Nanobody substitutions against a DUF3194 domain-containing protein

A helical surface that mixes hydrophobic side chains with acids and lysines poses a double problem: a binder must cover the oily patches without burying charges unpartnered. The target presenting this surface is a DUF3194 domain-containing protein from Thermoprotei, and the binder is a 115-residue nanobody. All structures and binding outcomes here come from computer prediction, and none has been measured experimentally.

Target sequence: MKKKYVINLGINLNSLTETFLEELVIKVNEFIRRSIVSKINLGRDLEVNTSITVELSNSLTCDVLVELISSKPIPIEYEVIIDNIIDDAFKLLEDMLLEVSSNDSGSKH

Starting nanobody: EVQLVESGGGLVQAGESLRLSCAASGSDFPILSMGWYRQPPGKQREGVAAINLFDRTDYAESVKGRFAISKANAKNTVYLQMNSLRPEDTAVYYCKVRLSAKDYWGQGTQVTVSS

This is the structural model for those sequences.
Amino acid sequence: MKKKYVINLGINLNSLTETFLEELVIKVNEFIRRSIVSKINLGRDLEVNTSITVELSNSLTCDVLVELISSKPIPIEYEVIIDNIIDDAFKLLEDMLLEVSSNDSGSKH
Amino acid sequence: EVQLVESGGGLVQAGESLRLSCAASGSDFPILSMGWYRQPPGKQREGVAAINLFDRTDYAESVKGRFAISKANAKNTVYLQMNSLRPEDTAVYYCKVRLSAKDYWGQGTQVTVSS
Repeated sequence: MKKKYVINLGINLNSLTETFLEELVIKVNEFIRRSIVSKINLGRDLEVNTSITVELSNSLTCDVLVELISSKPIPIEYEVIIDNIIDDAFKLLEDMLLEVSSNDSGSKH
Repeated sequence: EVQLVESGGGLVQAGESLRLSCAASGSDFPILSMGWYRQPPGKQREGVAAINLFDRTDYAESVKGRFAISKANAKNTVYLQMNSLRPEDTAVYYCKVRLSAKDYWGQGTQVTVSS
């Protein structure tokens, strides 16, 4: 399953570094993989491949690919579960971006 | 439902140290930040220290150099090391956890510093 999200949060994109974008990808991938393990019975016959790409241009985009590979038929309900996991991953990405934006303003504690 | 377990409070003398801990469980989402607030007797609750999921920390000016926040990601636990304690540090200390734009608060633990 492949989904794309274009982030529209009104945040300052110029402050985002390549290193920070890599951290975002790592956190998103960790979340997706943990969620799959918790909600899907992988067993020995089911392999999971994930690919997350975050690109910064005039906007910030996130592409997510989740592949399930099995020698046996894959239950149809797994497609819905993966779809929901990816939507939650986009929510996490938004929350991480907003958290960093709120801390950028330089403030007294 | 997120549950917070706080520990480490107590009565100490000025100049001594305490370590607070707060363990979070029941989270479906990664924790965005964890931290500590305190409420001194008869005063409003004030921020003490926070750490986010990118390991960025923030401290109140009154505790910089004396307090240190840290976390153990594998345990979803935040720690506050409080050194060189002063009577004005006397307060109820509350753990706060931020998750998906919602804050969760601990019940509080009393720290009393006698002179």

Numbering is sequential along each chain, without an antibody numbering scheme. Each step modifies the best design so far, called the template, and is compared with it. Target residues are labelled as such, and all others belong to the nanobody.

The first step combines P30W in CDR1 with F54V in CDR2 and is computed to be unfavorable. In the template, P30 rests against target F31 and L92, while F54 covers target F20, E23, L24, M96 and V100. The variant has no reliable placement. Tryptophan may crowd the first patch, or valine may underfill the second.

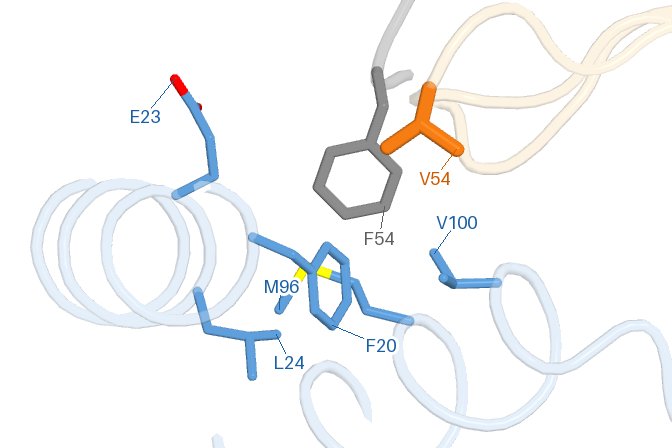
F54V near target F20, L24 and M96, with the old side chain gray, the new one orange and target residues blue. Throughout, dashed lines are the polar contacts of just the one model drawn; some don't hold up in repeat predictions, and the text doesn't count them.

F29Y in CDR1 is computed to be favorable and becomes the template. Phenylalanine lies against target F31, K91 and L92. In a shifted pose, tyrosine keeps the F31 and L92 contacts and hydrogen bonds to target D95 and the L92 backbone. A ring tipped with a hydroxyl appears to suit this border between oily and polar surface.

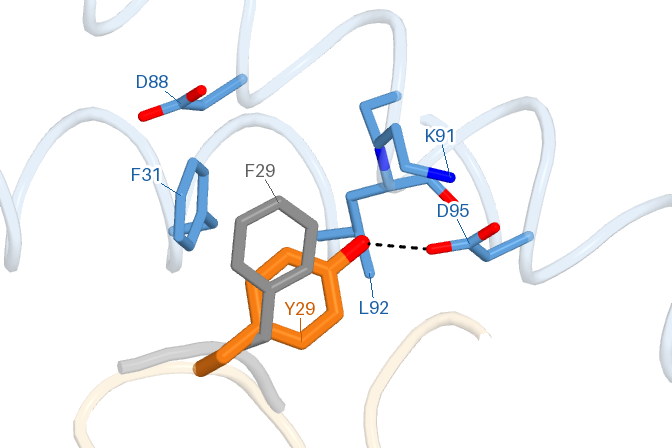
F29Y with target F31, L92 and D95.

Together, Y29S and L32K in CDR1 are computed to be strongly unfavorable. Serine lacks the ring and reach of Y29, and lysine puts a charge where L32 leans on target D95. A salt bridge might seem possible, but no dependable pose emerges.

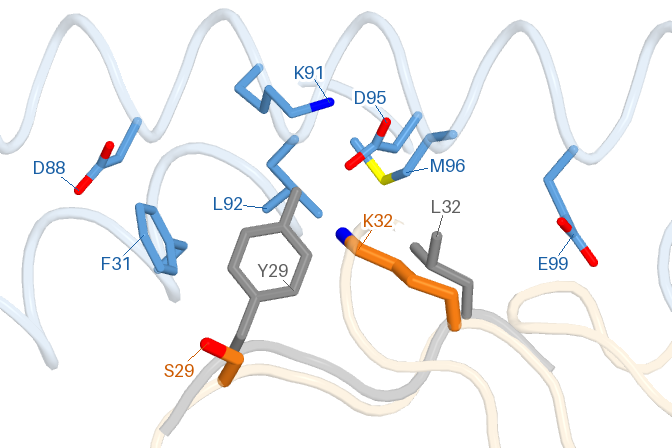
Y29S and L32K laid onto the template pose, near target F31, L92 and D95.

Y29L alone is computed to be highly unfavorable, leaving the binding mode uncertain. Leucine is hydrophobic but cannot reproduce the tyrosine's hydrogen bonds to target L92 and D95, which suggests that oily bulk is insufficient here.

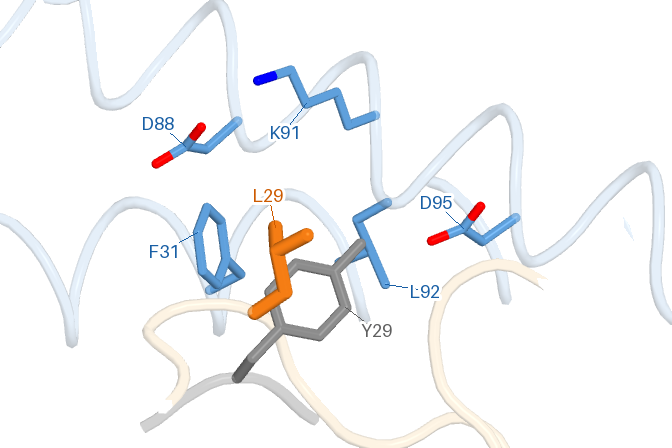
Y29L beside target F31, L92 and D95.

For the CDR2 pair F54K and D58F, the computed result is strongly unfavorable. Lysine brings charge to the largely hydrophobic patch around target F20, L24 and M96, and phenylalanine removes the group through which D58 hydrogen bonds to target S107. Either could explain why the variant finds no clear pose.

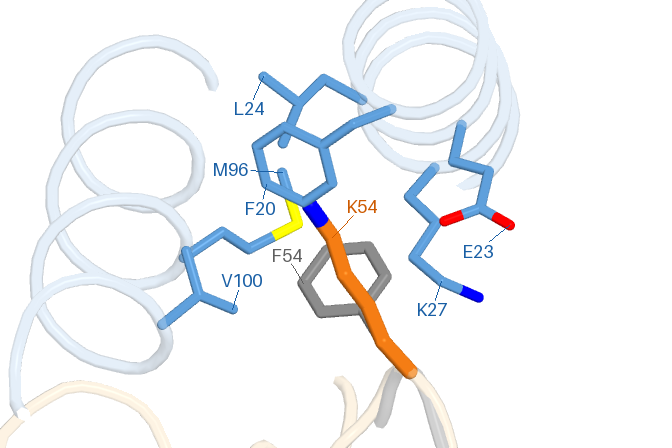
F54K laid onto the template pose, near target F20, L24 and M96.

P30T in CDR1 with K96Q in CDR3 is computed to be very unfavorable. Threonine gives up the rigid proline ring beside target F31 and L92, and glutamine replaces a lysine that hydrogen bonds to the backbone of target H109. The resulting complex is too uncertain to separate these effects.

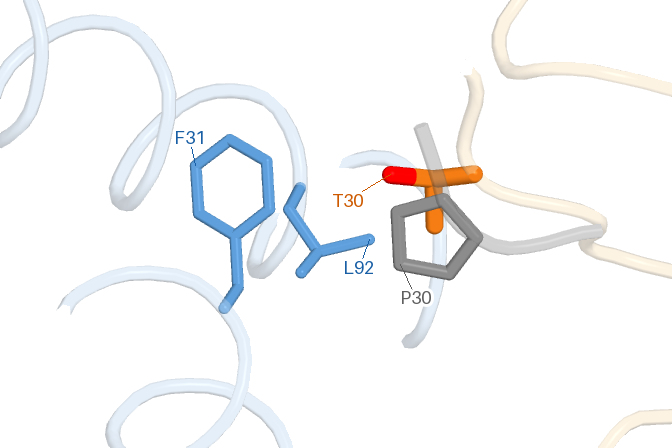
P30T laid onto the template pose, near target F31 and L92.

Pairing Y29F with L32F is computed to be strongly unfavorable. The reversion removes the hydroxyl near target L92 and D95, while position 32 gains a ring beside D95. The starting design has a defined interface with F29 and this variant does not, so crowding at 32 may contribute.

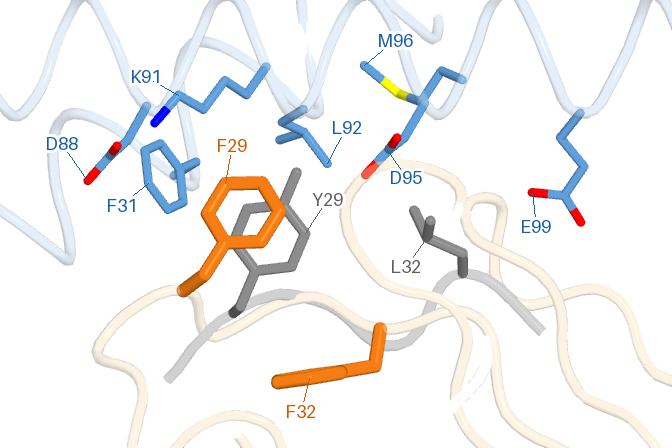
Y29F and L32F near target F31, L92 and D95.

S33V in CDR1 with S100P in CDR3 is computed to be unfavorable, and the pose is unresolved. S33 only grazes target E99, but S100 hydrogen bonds to target K91 and D95. Proline has no hydroxyl and restricts the backbone, making it a plausible cause.

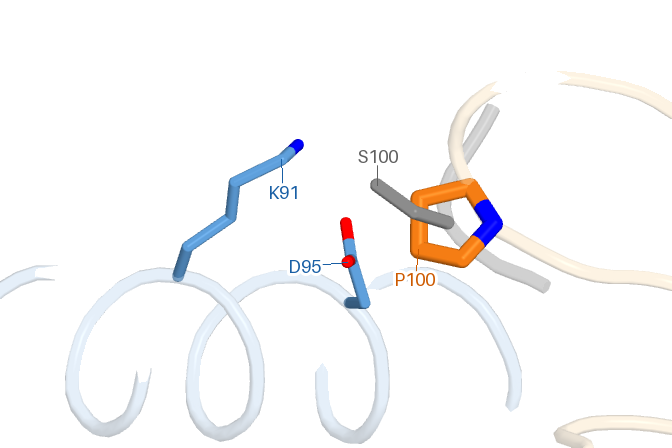
S100P with target K91 and D95.

The combination of L32I and the CDR3 substitution R98Q is computed to be highly unfavorable. Isoleucine moves the side-chain branch next to target D95, and neutral glutamine cannot keep the salt bridge from R98 to target E99. The lost charge may matter, though no trustworthy pose is available to check.

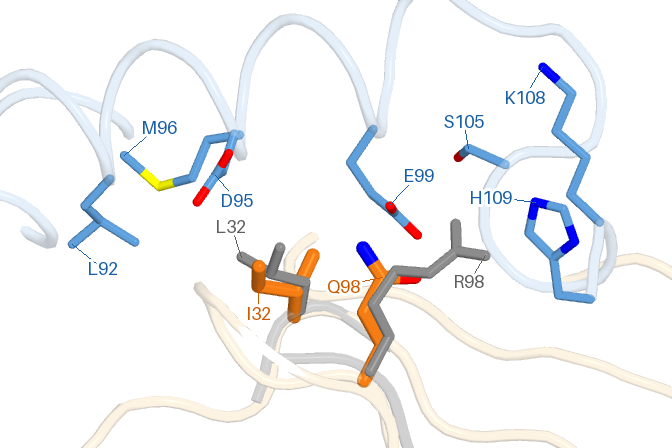
L32I and R98Q laid onto the template pose, near target D95 and E99.

On its own, S33F is computed to be unfavorable. It trades a glancing contact with target E99 for a ring against target K108, near the chain's end. The contacts do not explain the decline.

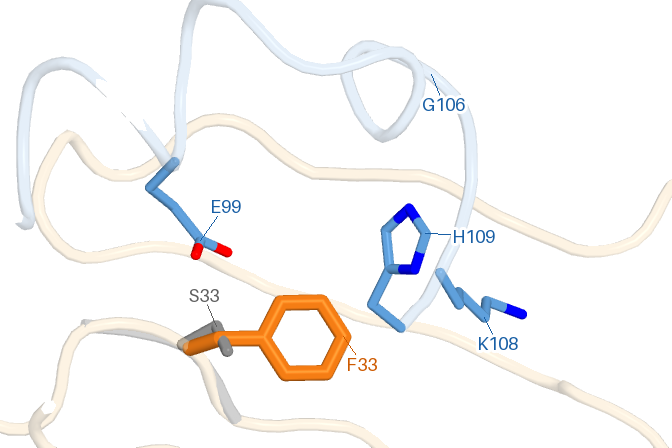
S33F with target E99 and K108.

D28E in CDR1 with S100A is computed to be unfavorable. D28 skims target F31, whereas the longer glutamate forms a salt bridge with target K39 in a shifted pose. Alanine loses the serine's hydrogen bonds to target K91 and D95, which may outweigh that gain.

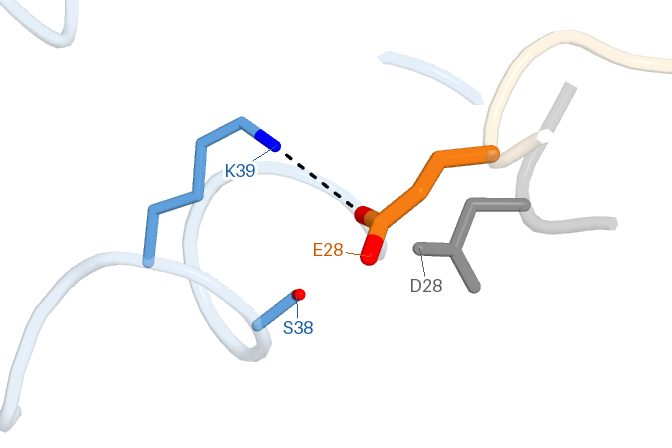
D28E with target S38 and K39.

L32I with the CDR2 substitution L53I is computed to be favorable, and both enter the template. As the pose shifts, position 32 extends its contact from target D95 to E99. I53 stays against target K27 and M96 and adds a backbone hydrogen bond to K27. N52 gains a hydrogen bond to target E99, while S100 loses its bond to D95. Branching closer to the backbone may seat the loops better, but neither substitution is tested alone.

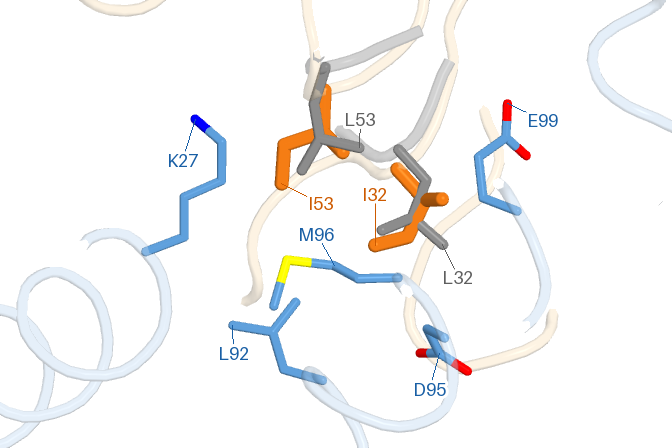
L32I and L53I with target K27, D95, M96 and E99.

The computed effect of I32M with F54V is unfavorable. Methionine adds target M96 to the contacts at 32, but valine keeps only target F20 and E23, losing L24, K27, M96 and V100. The pose moves, exchanging the N52 bond to target E99 for the earlier S100 bond to D95. The uncovered hydrophobic patch is the likeliest cost.

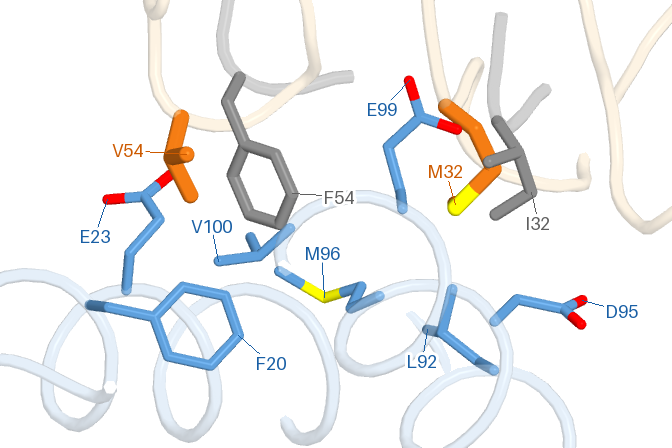
F54V and I32M with target F20, E23, M96 and E99.

I32Y with R56F in CDR2 is computed to be strongly unfavorable and yields no credible pose. R56 has no lasting target contact, whereas I32 fits against target D95 and E99. As with L32F, an aromatic ring may be too large there.

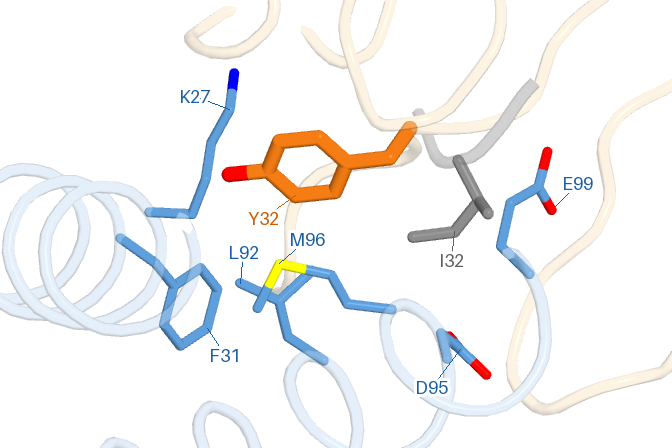
I32Y near target D95, M96 and E99.

S33F with A101R in CDR3 is computed to be favorable, and the pair is carried forward. A101 scarcely reaches target D95, but arginine forms salt bridges with both target E94 and D95. F33 leaves the edge of target E99 to lie against H109, and D28 gains a salt bridge with target K39. Since S33F alone is unfavorable on an earlier template, arginine probably supplies the benefit, though the changed background prevents certainty.

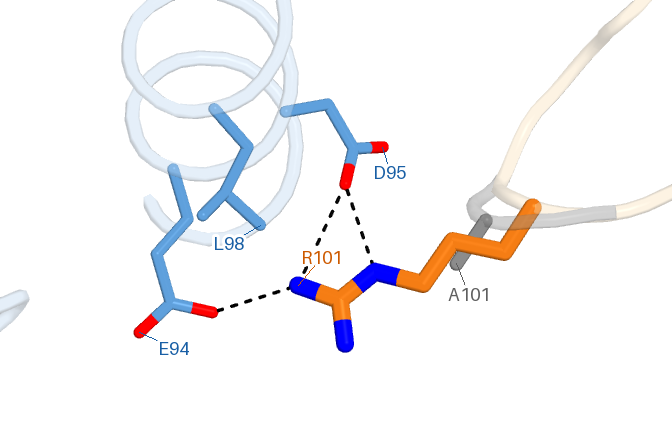
A101R with target E94, D95 and L98.

Adding M34W in CDR1 and S100R is computed to be favorable, giving a new template. S100 by now only brushes target K91 and D95, while arginine reaches a salt bridge with target D88. D28 loses hydrogen bonds to target R34 and S38, and F54 loses contact with target E99. The new charge pair may explain the gain, although W34, which like M34 makes no steady target contact, could act indirectly.

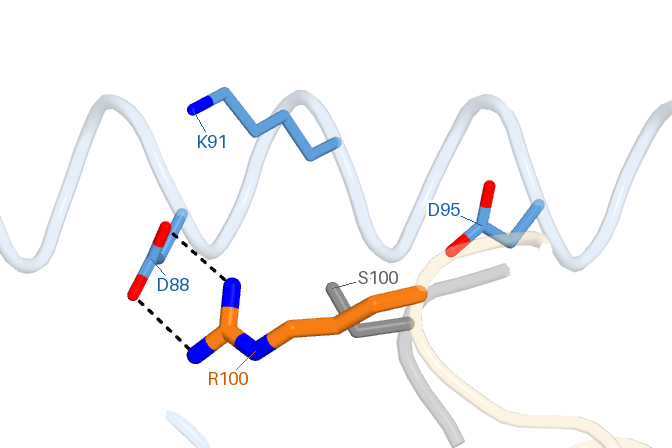
S100R with target D88, K91 and D95.

D58S is computed to be about neutral and is not kept. Serine gives up a salt bridge with target K108 and finds no stable replacement, suggesting that this bridge to the target's tail contributes little.

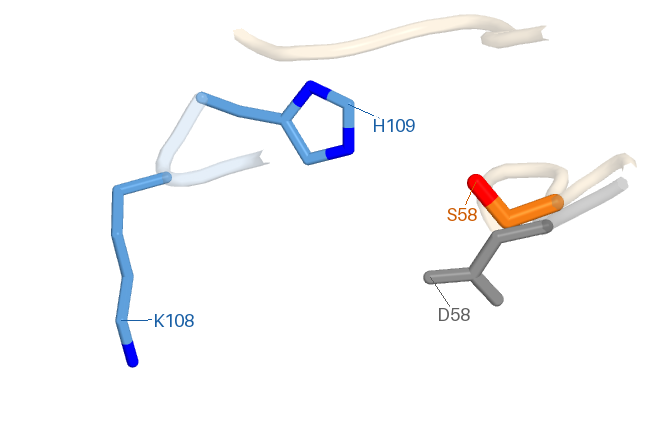
D58S with target K108 and H109.

Y29V with R100Y is computed to be very unfavorable. V29 touches target F31, D88 and L92 but loses hydrogen bonds to D95 and the K91 and L92 backbone. Y100 exchanges the salt bridge with target D88 for contact with K91 and a backbone hydrogen bond to D95. R101 loses its bridge to target D95, and F54 slips off target L24. New contacts, from Y37 to target H109 and R101 to target L98, apparently do not compensate.

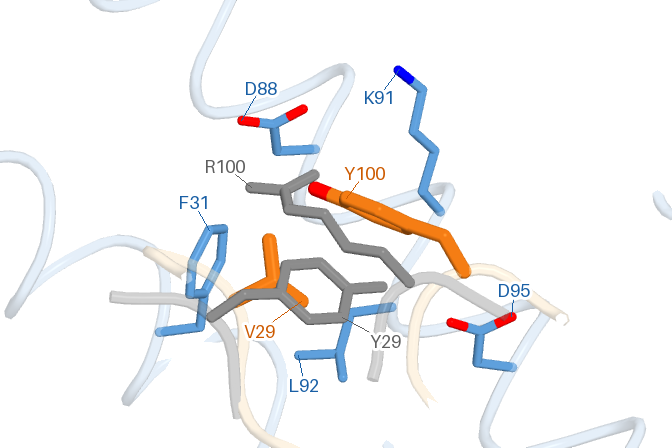
Y29V and R100Y with target F31, D88, L92 and D95.

Y29F with N52K in CDR2 is computed to be strongly unfavorable. F29 contacts target F31, D88, K91 and L92 without the tyrosine's hydrogen bonds. K52 abandons the asparagine's bond to target E99 and lies by target S105 instead, while R98 bridges to E99. I53 moves from target K27 toward E99 and V100, and F33 leaves target H109. Lost hydrogen bonding at both substituted positions probably contributes.

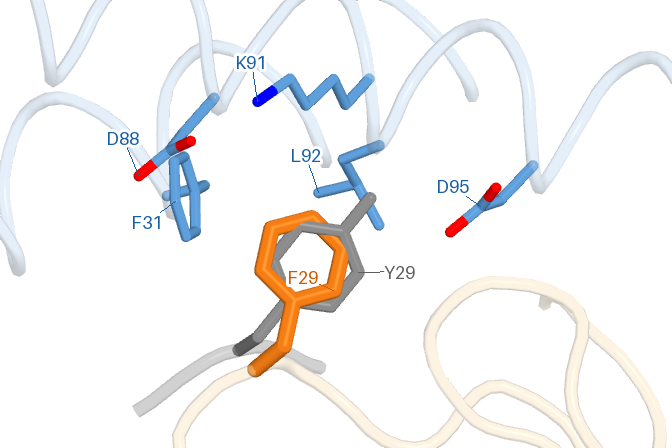
Y29F with target F31, K91, L92 and D95.

The best design overall carries F29Y, L32I, S33F, M34W, L53I, S100R and A101R. It is predicted to bind far better than the start, with a confidently modelled interface.

Final nanobody: EVQLVESGGGLVQAGESLRLSCAASGSDYPIIFWGWYRQPPGKQREGVAAINIFDRTDYAESVKGRFAISKANAKNTVYLQMNSLRPEDTAVYYCKVRLRRKDYWGQGTQVTVSS

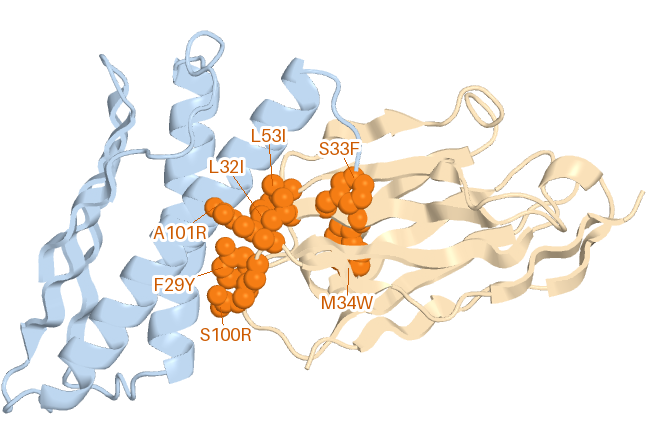
The final complex, with the target pale blue, the nanobody pale orange and side chains that differ from the start as orange spheres.

The predictions favor two hydrophobic anchors with polar partners around them. The best-supported preference is tyrosine at 29, which, beside P30, covers target F31 and L92 while hydrogen bonding to D95 and the helix backbone. The other anchor is a large hydrophobic ring at 54 over target F20, L24, M96 and V100. Between them, evidence from paired substitutions favors isoleucine at 32 and 53 and asparagine at 52 facing target E99. Arginines at 100 and 101 suit the acidic stretch of target D88, E94 and D95.

The predictions argue against replacing Y29, shrinking or charging 54, and placing rings or lysine at 32, though most of these changes are seen only in pairs. Contacts with the target's tail, such as the D58 salt bridge, appear less worth pursuing than those with its helices.